# Substitutions in a minibinder against a DUF5615 domain-containing protein

The target was a bacterial DUF5615 domain-containing protein.

Target sequence: MIRLYLDEDVPETIAMALRLRGYDVITVKEASKKGFTDLKQIQYAASEKRVLFTHNIADFCKIHSDCVNKGYEHSGIIVSKQLPIGVIVKALLRLLSSVNYGNIRNNVIWLSDWIKKEE

Starting binder sequence: QLVKRAQKFVEKMKEAVKAGGGKMSGEEAAKIIVEAVLDELKRQGVKPSQVKMTVPIPKEPVDEEEAELRLIIAMAALKRKIKELRQ

This is the structural model for those sequences.
Amino acid sequence: MIRLYLDEDVPETIAMALRLRGYDVITVKEASKKGFTDLKQIQYAASEKRVLFTHNIADFCKIHSDCVNKGYEHSGIIVSKQLPIGVIVKALLRLLSSVNYGNIRNNVIWLSDWIKKEE
Amino acid sequence: QLVKRAQKFVEKMKEAVKAGGGKMSGEEAAKIIVEAVLDELKRQGVKPSQVKMTVPIPKEPVDEEEAELRLIIAMAALKRKIKELRQ
Repeated sequence: MIRLYLDEDVPETIAMALRLRGYDVITVKEASKKGFTDLKQIQYAASEKRVLFTHNIADFCKIHSDCVNKGYEHSGIIVSKQLPIGVIVKALLRLLSSVNYGNIRNNVIWLSDWIKKEE
Repeated sequence: QLVKRAQKFVEKMKEAVKAGGGKMSGEEAAKIIVEAVLDELKRQGVKPSQVKMTVPIPKEPVDEEEAELRLIIAMAALKRKIKELRQ
């Protein structure tokens, strides 16, 4: 089962909703990693084998590109614009039920591709 | 740098976004990204059949920034695949 690490720009309510569905989720605040650079955040997430979820799309896409260029691995990144919490949670549940860690590691996933049109 | 070699595809994206009033369809964005991937494979002397790669089709129209970020991600994934092939 995929384990998550939620960037500090992600509402805590999303973590709570995912935990009610049985997912292992930790936030930057809960890990006491506020003040880490985005690079340190992805490194910490990788050390814990957690997929990072963030609203900071451009910065983490750049970090991903840098990782590829330098030969560094990461445990995967899910990016999303800020959206209603219910929309994000439903899309995350579809994504997490449909893919395994091997498909997510070293990749960037766009949550918008997992949103149903009726949402 | 990957973006420099893909410059003509960045320009195609800019033109498509301008023509679409600030956004382009997900299908058009994915098409341009596939063209960029195939062009880089040709430059590297790698046949498309030697690389297993999927370019996602965005469900919603994308602006210029998202289209360019998706291109960057696809080119990075291609670089990794080619490196793995050559090991």

All structures and binding effects here were computed rather than measured, and may be mistaken.

## 1. P48A

The P48A variant was compared with the starting design, the initial baseline, and its predicted binding was equivalent. Neither proline nor alanine at this binder loop position kept a steady contact with the target. P48 was retained.

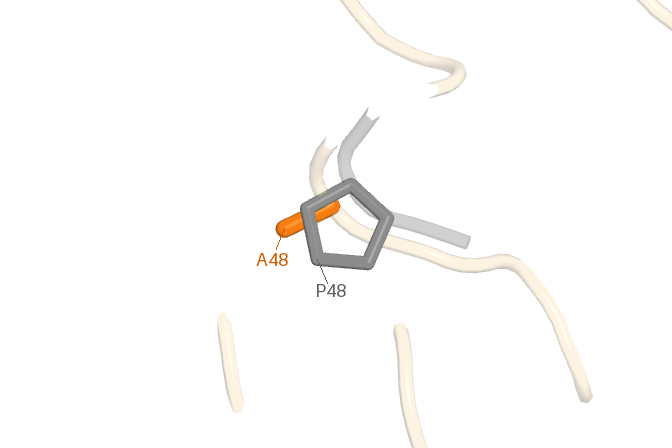
P48A, with the old side chain in gray and the new in orange; target residues, blue in close-ups, were too distant to draw. In every panel, a dashed line is a polar contact in that particular model; the text counts only contacts that most of the models share.

## 2. R70F

With R70F, the binder was predicted to bind far less strongly. In binder helix 3, R70 had rested against target W110 and formed a salt bridge with target D113. The variant could not be placed reliably on the target. Phenylalanine has no charge to pair with aspartate, so loss of the salt bridge was a plausible cause. R70 stayed.

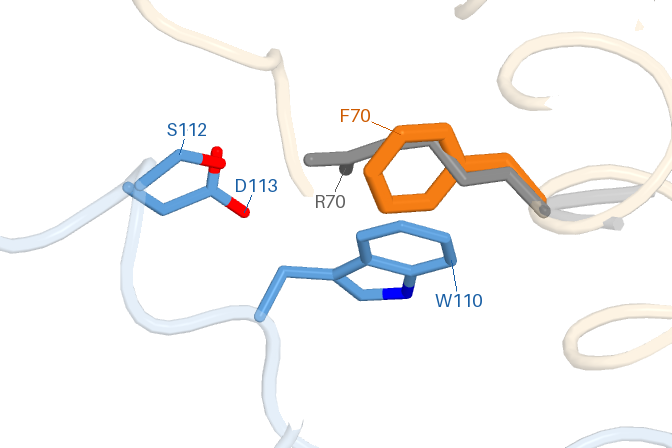
R70F laid onto the baseline pose, with target W110, S112 and D113.

## 3. I57H

Given I57H, the binder was expected to bind about as well as before. Both side chains only grazed target D113 from a binder loop, so the added polarity apparently had little to act on. The baseline was unchanged.

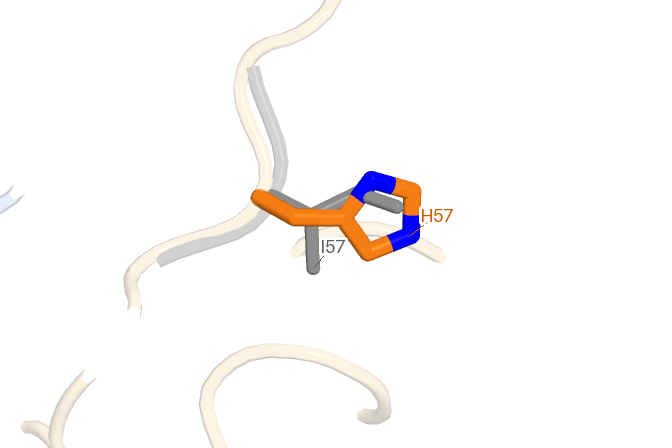
I57H, with no target residue near enough to draw.

## 4. M24V

Set against the baseline, M24V was judged equivalent in predicted binding. Neither the flexible methionine nor the shorter, branched valine engaged the target from this binder loop. M24 was kept.

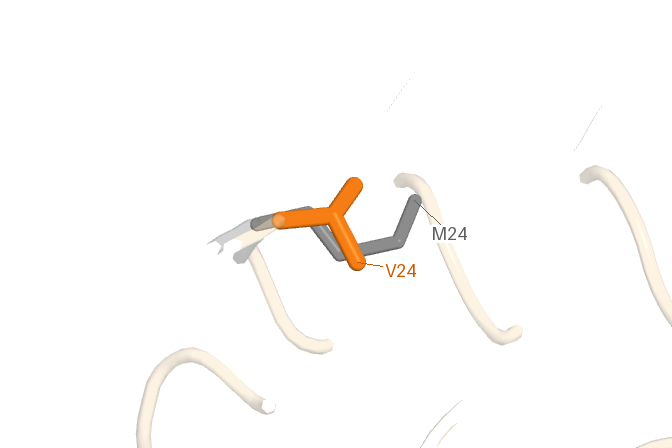
M24V, with no target residue within drawing range.

## 5. R70V/I73E

The R70V/I73E pair was predicted to make binding much weaker. In helix 3, it removed both the arginine that paired with target D113 and the isoleucine that lay against target C61, H64, V108 and W110. No dependable bound arrangement emerged. Burying a carboxylate in that largely nonpolar patch could have been costly, but its effect could not be separated from the loss of R70. Neither substitution was kept.

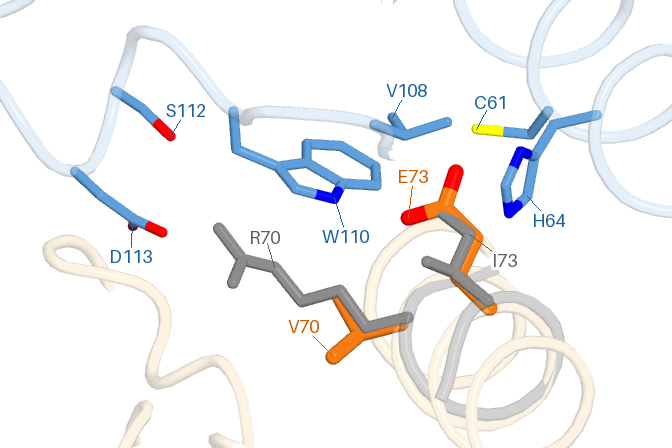
R70V/I73E laid onto the baseline pose, with target C61, H64, V108, W110, S112 and D113.

## 6. E66H/R70V

A binder carrying E66H/R70V was expected to bind far worse. Binder E66 and R70, a helical turn apart, had both leaned on target W110, and the variant's placement was uncertain. The substitutions were not isolated, but the loss of R70 was shared with variants 2 and 5 and was the likelier cause. Both were discarded.

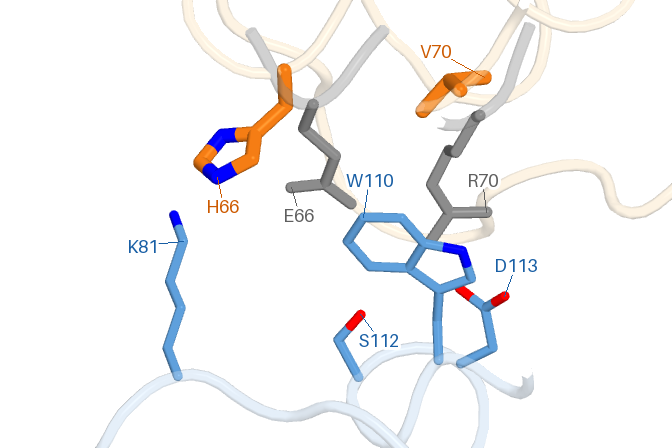
E66H/R70V laid onto the baseline pose, with target K81, W110, S112 and D113.

## 7. K83R

The K83R variant was assessed against the baseline, and its predicted binding was better. Late in helix 3, lysine had only brushed target G71, whereas arginine formed a hydrogen bond to the backbone of target V68. Arginine's broad guanidinium group suits backbone carbonyls and may have helped, although this comparison did not show that the bond was required. K83R entered the baseline.

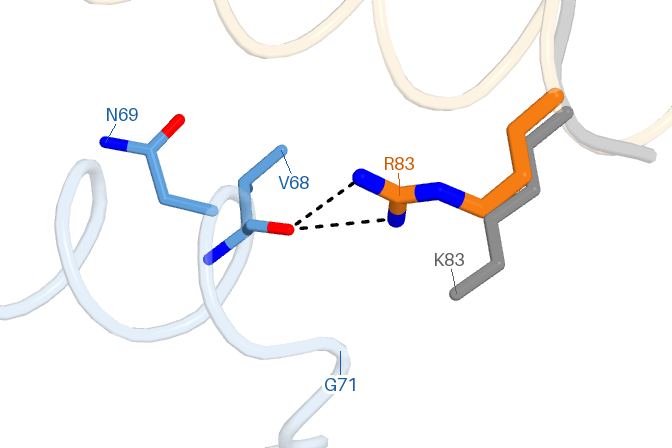
K83R with target V68, N69 and G71.

## 8. L69F

After L69F, the binder was predicted to bind less strongly. Both residues sat against target A58, C61 and W110 from helix 3, so the ring gained no new partner, while binder R80 lost its packing against target V68. The extra bulk may have shifted the helix. L69 was retained.

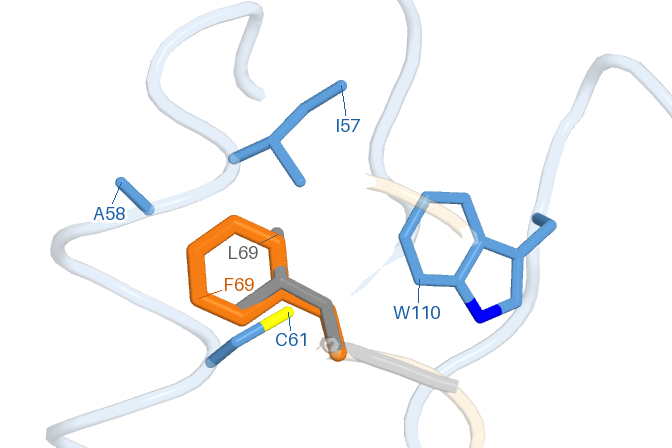
L69F with target I57, A58, C61 and W110.

## 9. A77S

Given A77S, the binder was expected to bind better. Alanine at this helix 3 position had made no lasting target contact, but serine hydrogen-bonded to target H64. Binder A76 also gained packing against target S65, and binder R80 a hydrogen bond to the backbone of target Y72. The small hydroxyl seemed to give the histidine a partner while letting the helix settle closely. A77S was carried forward.

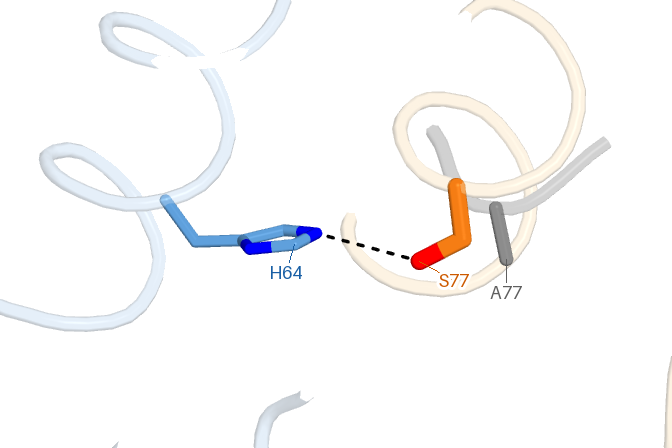
A77S with target H64.

## 10. S77Y

Compared with the updated baseline, S77Y was judged far worse in predicted binding. Tyrosine lost the hydrogen bond to target H64 and only skimmed target N107. Binder R80 gained a hydrogen bond to N107 but lost its contacts with target V68 and Y72, and binder A76 came away from target S65. The ring was probably too large for a site that had accepted alanine and serine. S77 stayed.

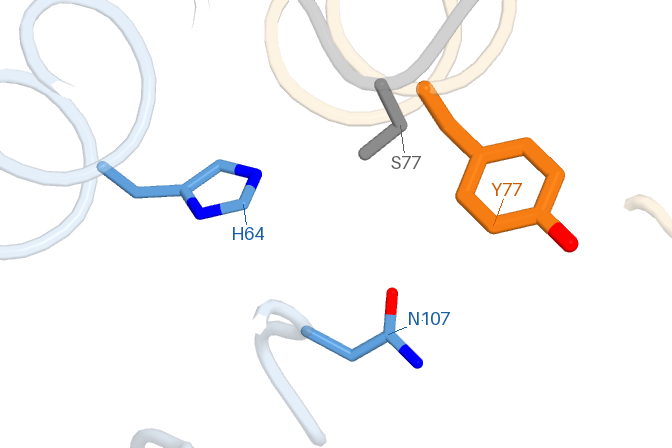
S77Y with target H64 and N107.

## 11. R80Y

The R80Y substitution was predicted to weaken binding. Tyrosine at this helix 3 position preserved the packing against target V68 and N106 and a hydrogen bond to N106, but bonded to target E73 instead of the backbone of target Y72. Arginine's flexible reach to that backbone, or its positive charge near E73, may have mattered more than the replacement bond. R80 was kept.

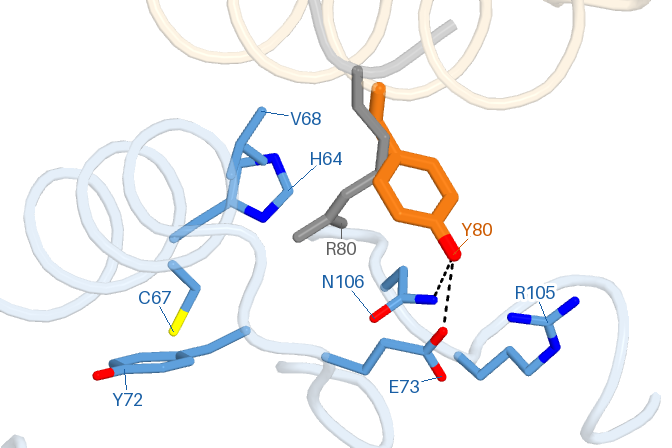
R80Y with nearby target residues, including V68, Y72, E73 and N106.

## 12. A30S

With A30S, the binder was expected to bind much as before. The position lay in binder helix 2, where neither residue had a stable target contact. The substitution was not adopted.

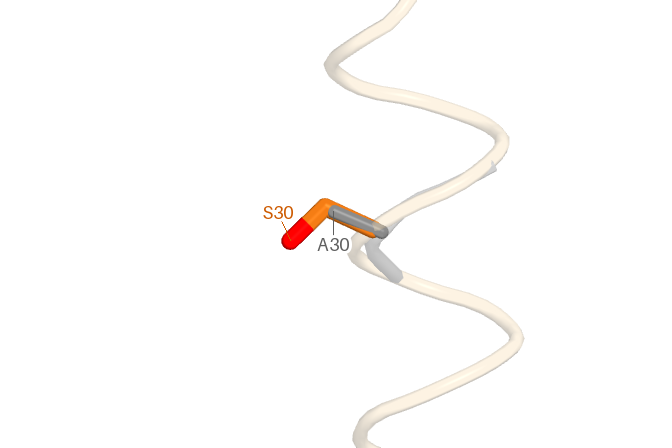
A30S, with no target residue close enough to show.

## 13. E65M/K79W

The E65M/K79W variant was weighed against the baseline, and its computed binding was far worse. In helix 3, E65 had scarcely reached target A58, whereas K79 had lain against target V68 and hydrogen-bonded to target N69. The variant had no trustworthy pose. Replacing the more engaged lysine with a rigid, bulky ring was the more obvious suspect, but neither substitution was tested alone. Both were dropped.

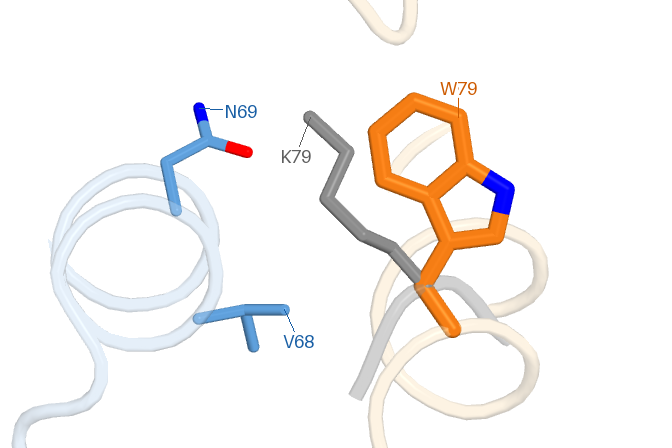
K79W with target V68 and N69.

## 14. I73V

Edited by I73V, the binder was predicted to bind more strongly. Valine met target C61, H64 and V108, just as isoleucine did in the baseline, so the contacts did not explain the gain. A side chain one carbon smaller, yet still hydrophobic, may simply have fitted more easily. I73V joined the baseline.

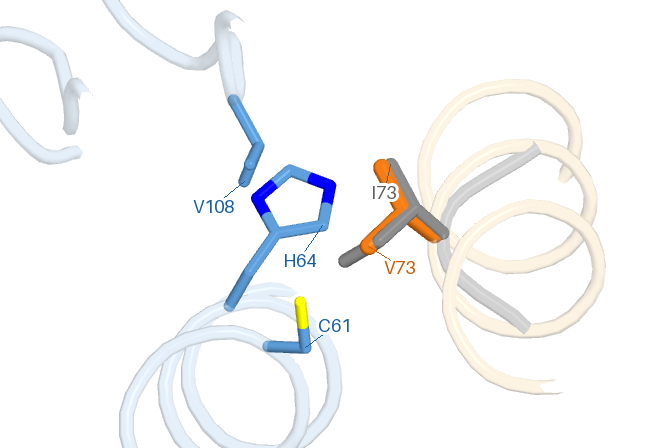
I73V with target C61, H64 and V108.

## 15. P58A

A binder given P58A was expected to bind about equally well. Both residues made only glancing contact with target D113 from a binder loop. Binder R80 gained a hydrogen bond to the backbone of target N106, without evident benefit. P58 remained.

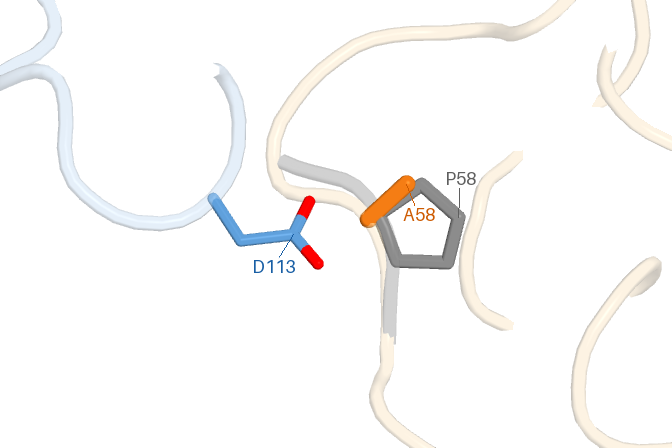
P58A with target D113.

## 16. R83N

Against the baseline, R83N was judged equivalent in predicted binding. The shorter asparagine lost the hydrogen bond to the backbone of target V68 and found no steady replacement. That bond thus appeared dispensable in this baseline, and the contacts did not fully explain the earlier gain from K83R. R83 was retained.

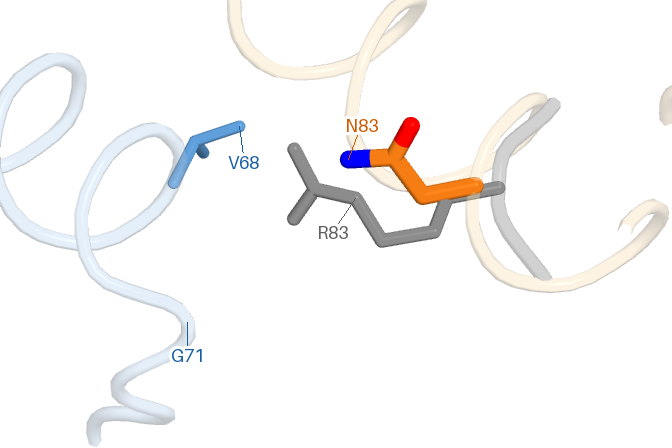
R83N with target V68 and G71.

## 17. V3P/I72L

With V3P/I72L, the binder was predicted to bind more strongly. Binder position 3, in a loop, had no consistent target contact before or after. In helix 3, I72 had only grazed target S65, while leucine settled against target K62 and S65. Leucine branches farther from the backbone, which may have improved its reach, though the gain could not be assigned to either substitution alone. Both were carried forward.

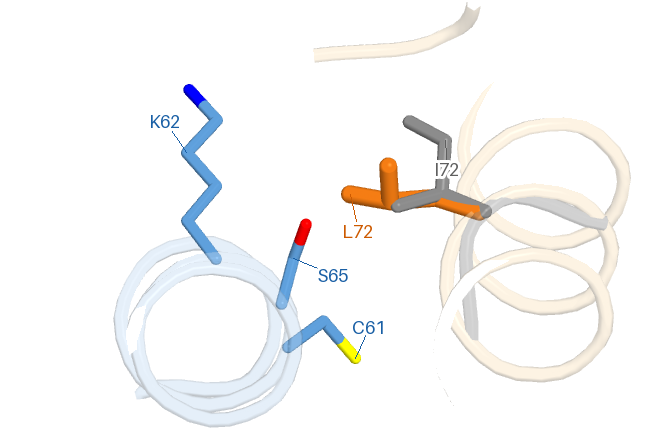
I72L with target C61, K62 and S65.

## 18. E66D

Given E66D, the binder was expected to bind much the same. Aspartate preserved the charge at this helix 3 position but, being shorter, gave up the packing against target W110. Binder K59 meanwhile gained a hydrogen bond to the backbone of target I115. Either the lost contact mattered little or the new bond offset it. E66 was kept.

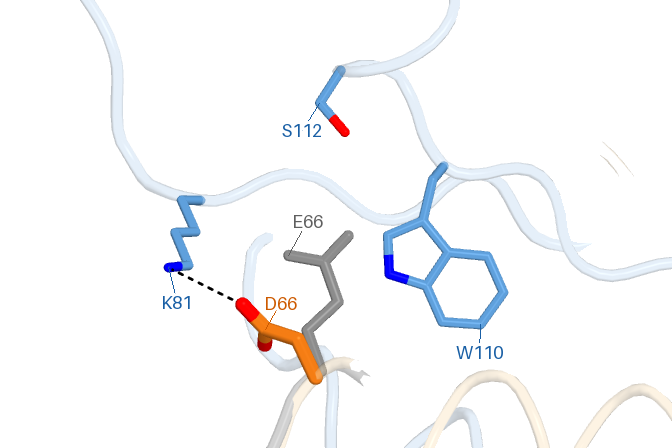
E66D with target K81, W110 and S112.

## Final design and target preferences

The best design carried V3P/I72L/I73V/A77S/K83R. It was predicted to bind far better than the start, and its interface was modelled with confidence.

Final binder sequence: QLPKRAQKFVEKMKEAVKAGGGKMSGEEAAKIIVEAVLDELKRQGVKPSQVKMTVPIPKEPVDEEEAELRLLVAMASLKRKIRELRQ

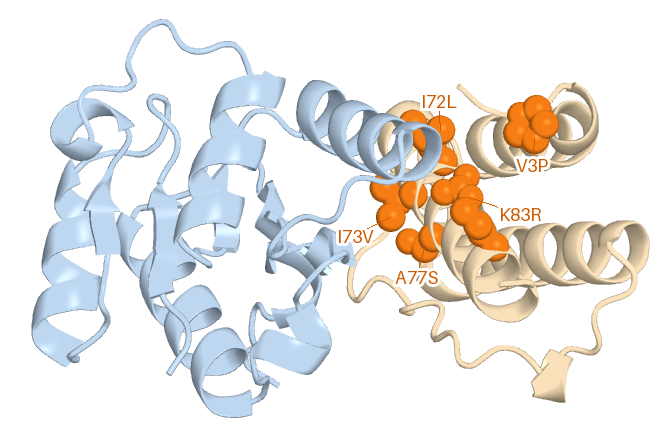
The final complex, with the target in pale blue, the binder in pale orange and side chains that differ from the start as orange spheres.

The predictions favored an interface carried by binder helix 3, with modestly sized aliphatic side chains at its center. These were L69 against target A58, C61 and W110, V73 against target C61, H64 and V108, and A76 against target S65 and V68. Binder L72, tested only alongside P3, extended the packing to target K62.

Around that center, the predictions favored polar side chains matched to their partners: R70 for the salt bridge to target D113, a small hydroxyl at binder position 77 for target H64, and R80 for target V68, N106 and the Y72 backbone. Binder K79, which bonded to target N69, seemed worth preserving, although it was never changed alone. At binder position 83, arginine was preferred to lysine, but asparagine later did about as well.

Single substitutions in the binder's loops and helix 2 made little predicted difference, as did shortening E66. The changes to avoid were removing R70, placing aromatic rings at binder positions 69, 77 or 80 and, on the weaker evidence of paired substitutions, introducing a negative charge at 73 or tryptophan at 79.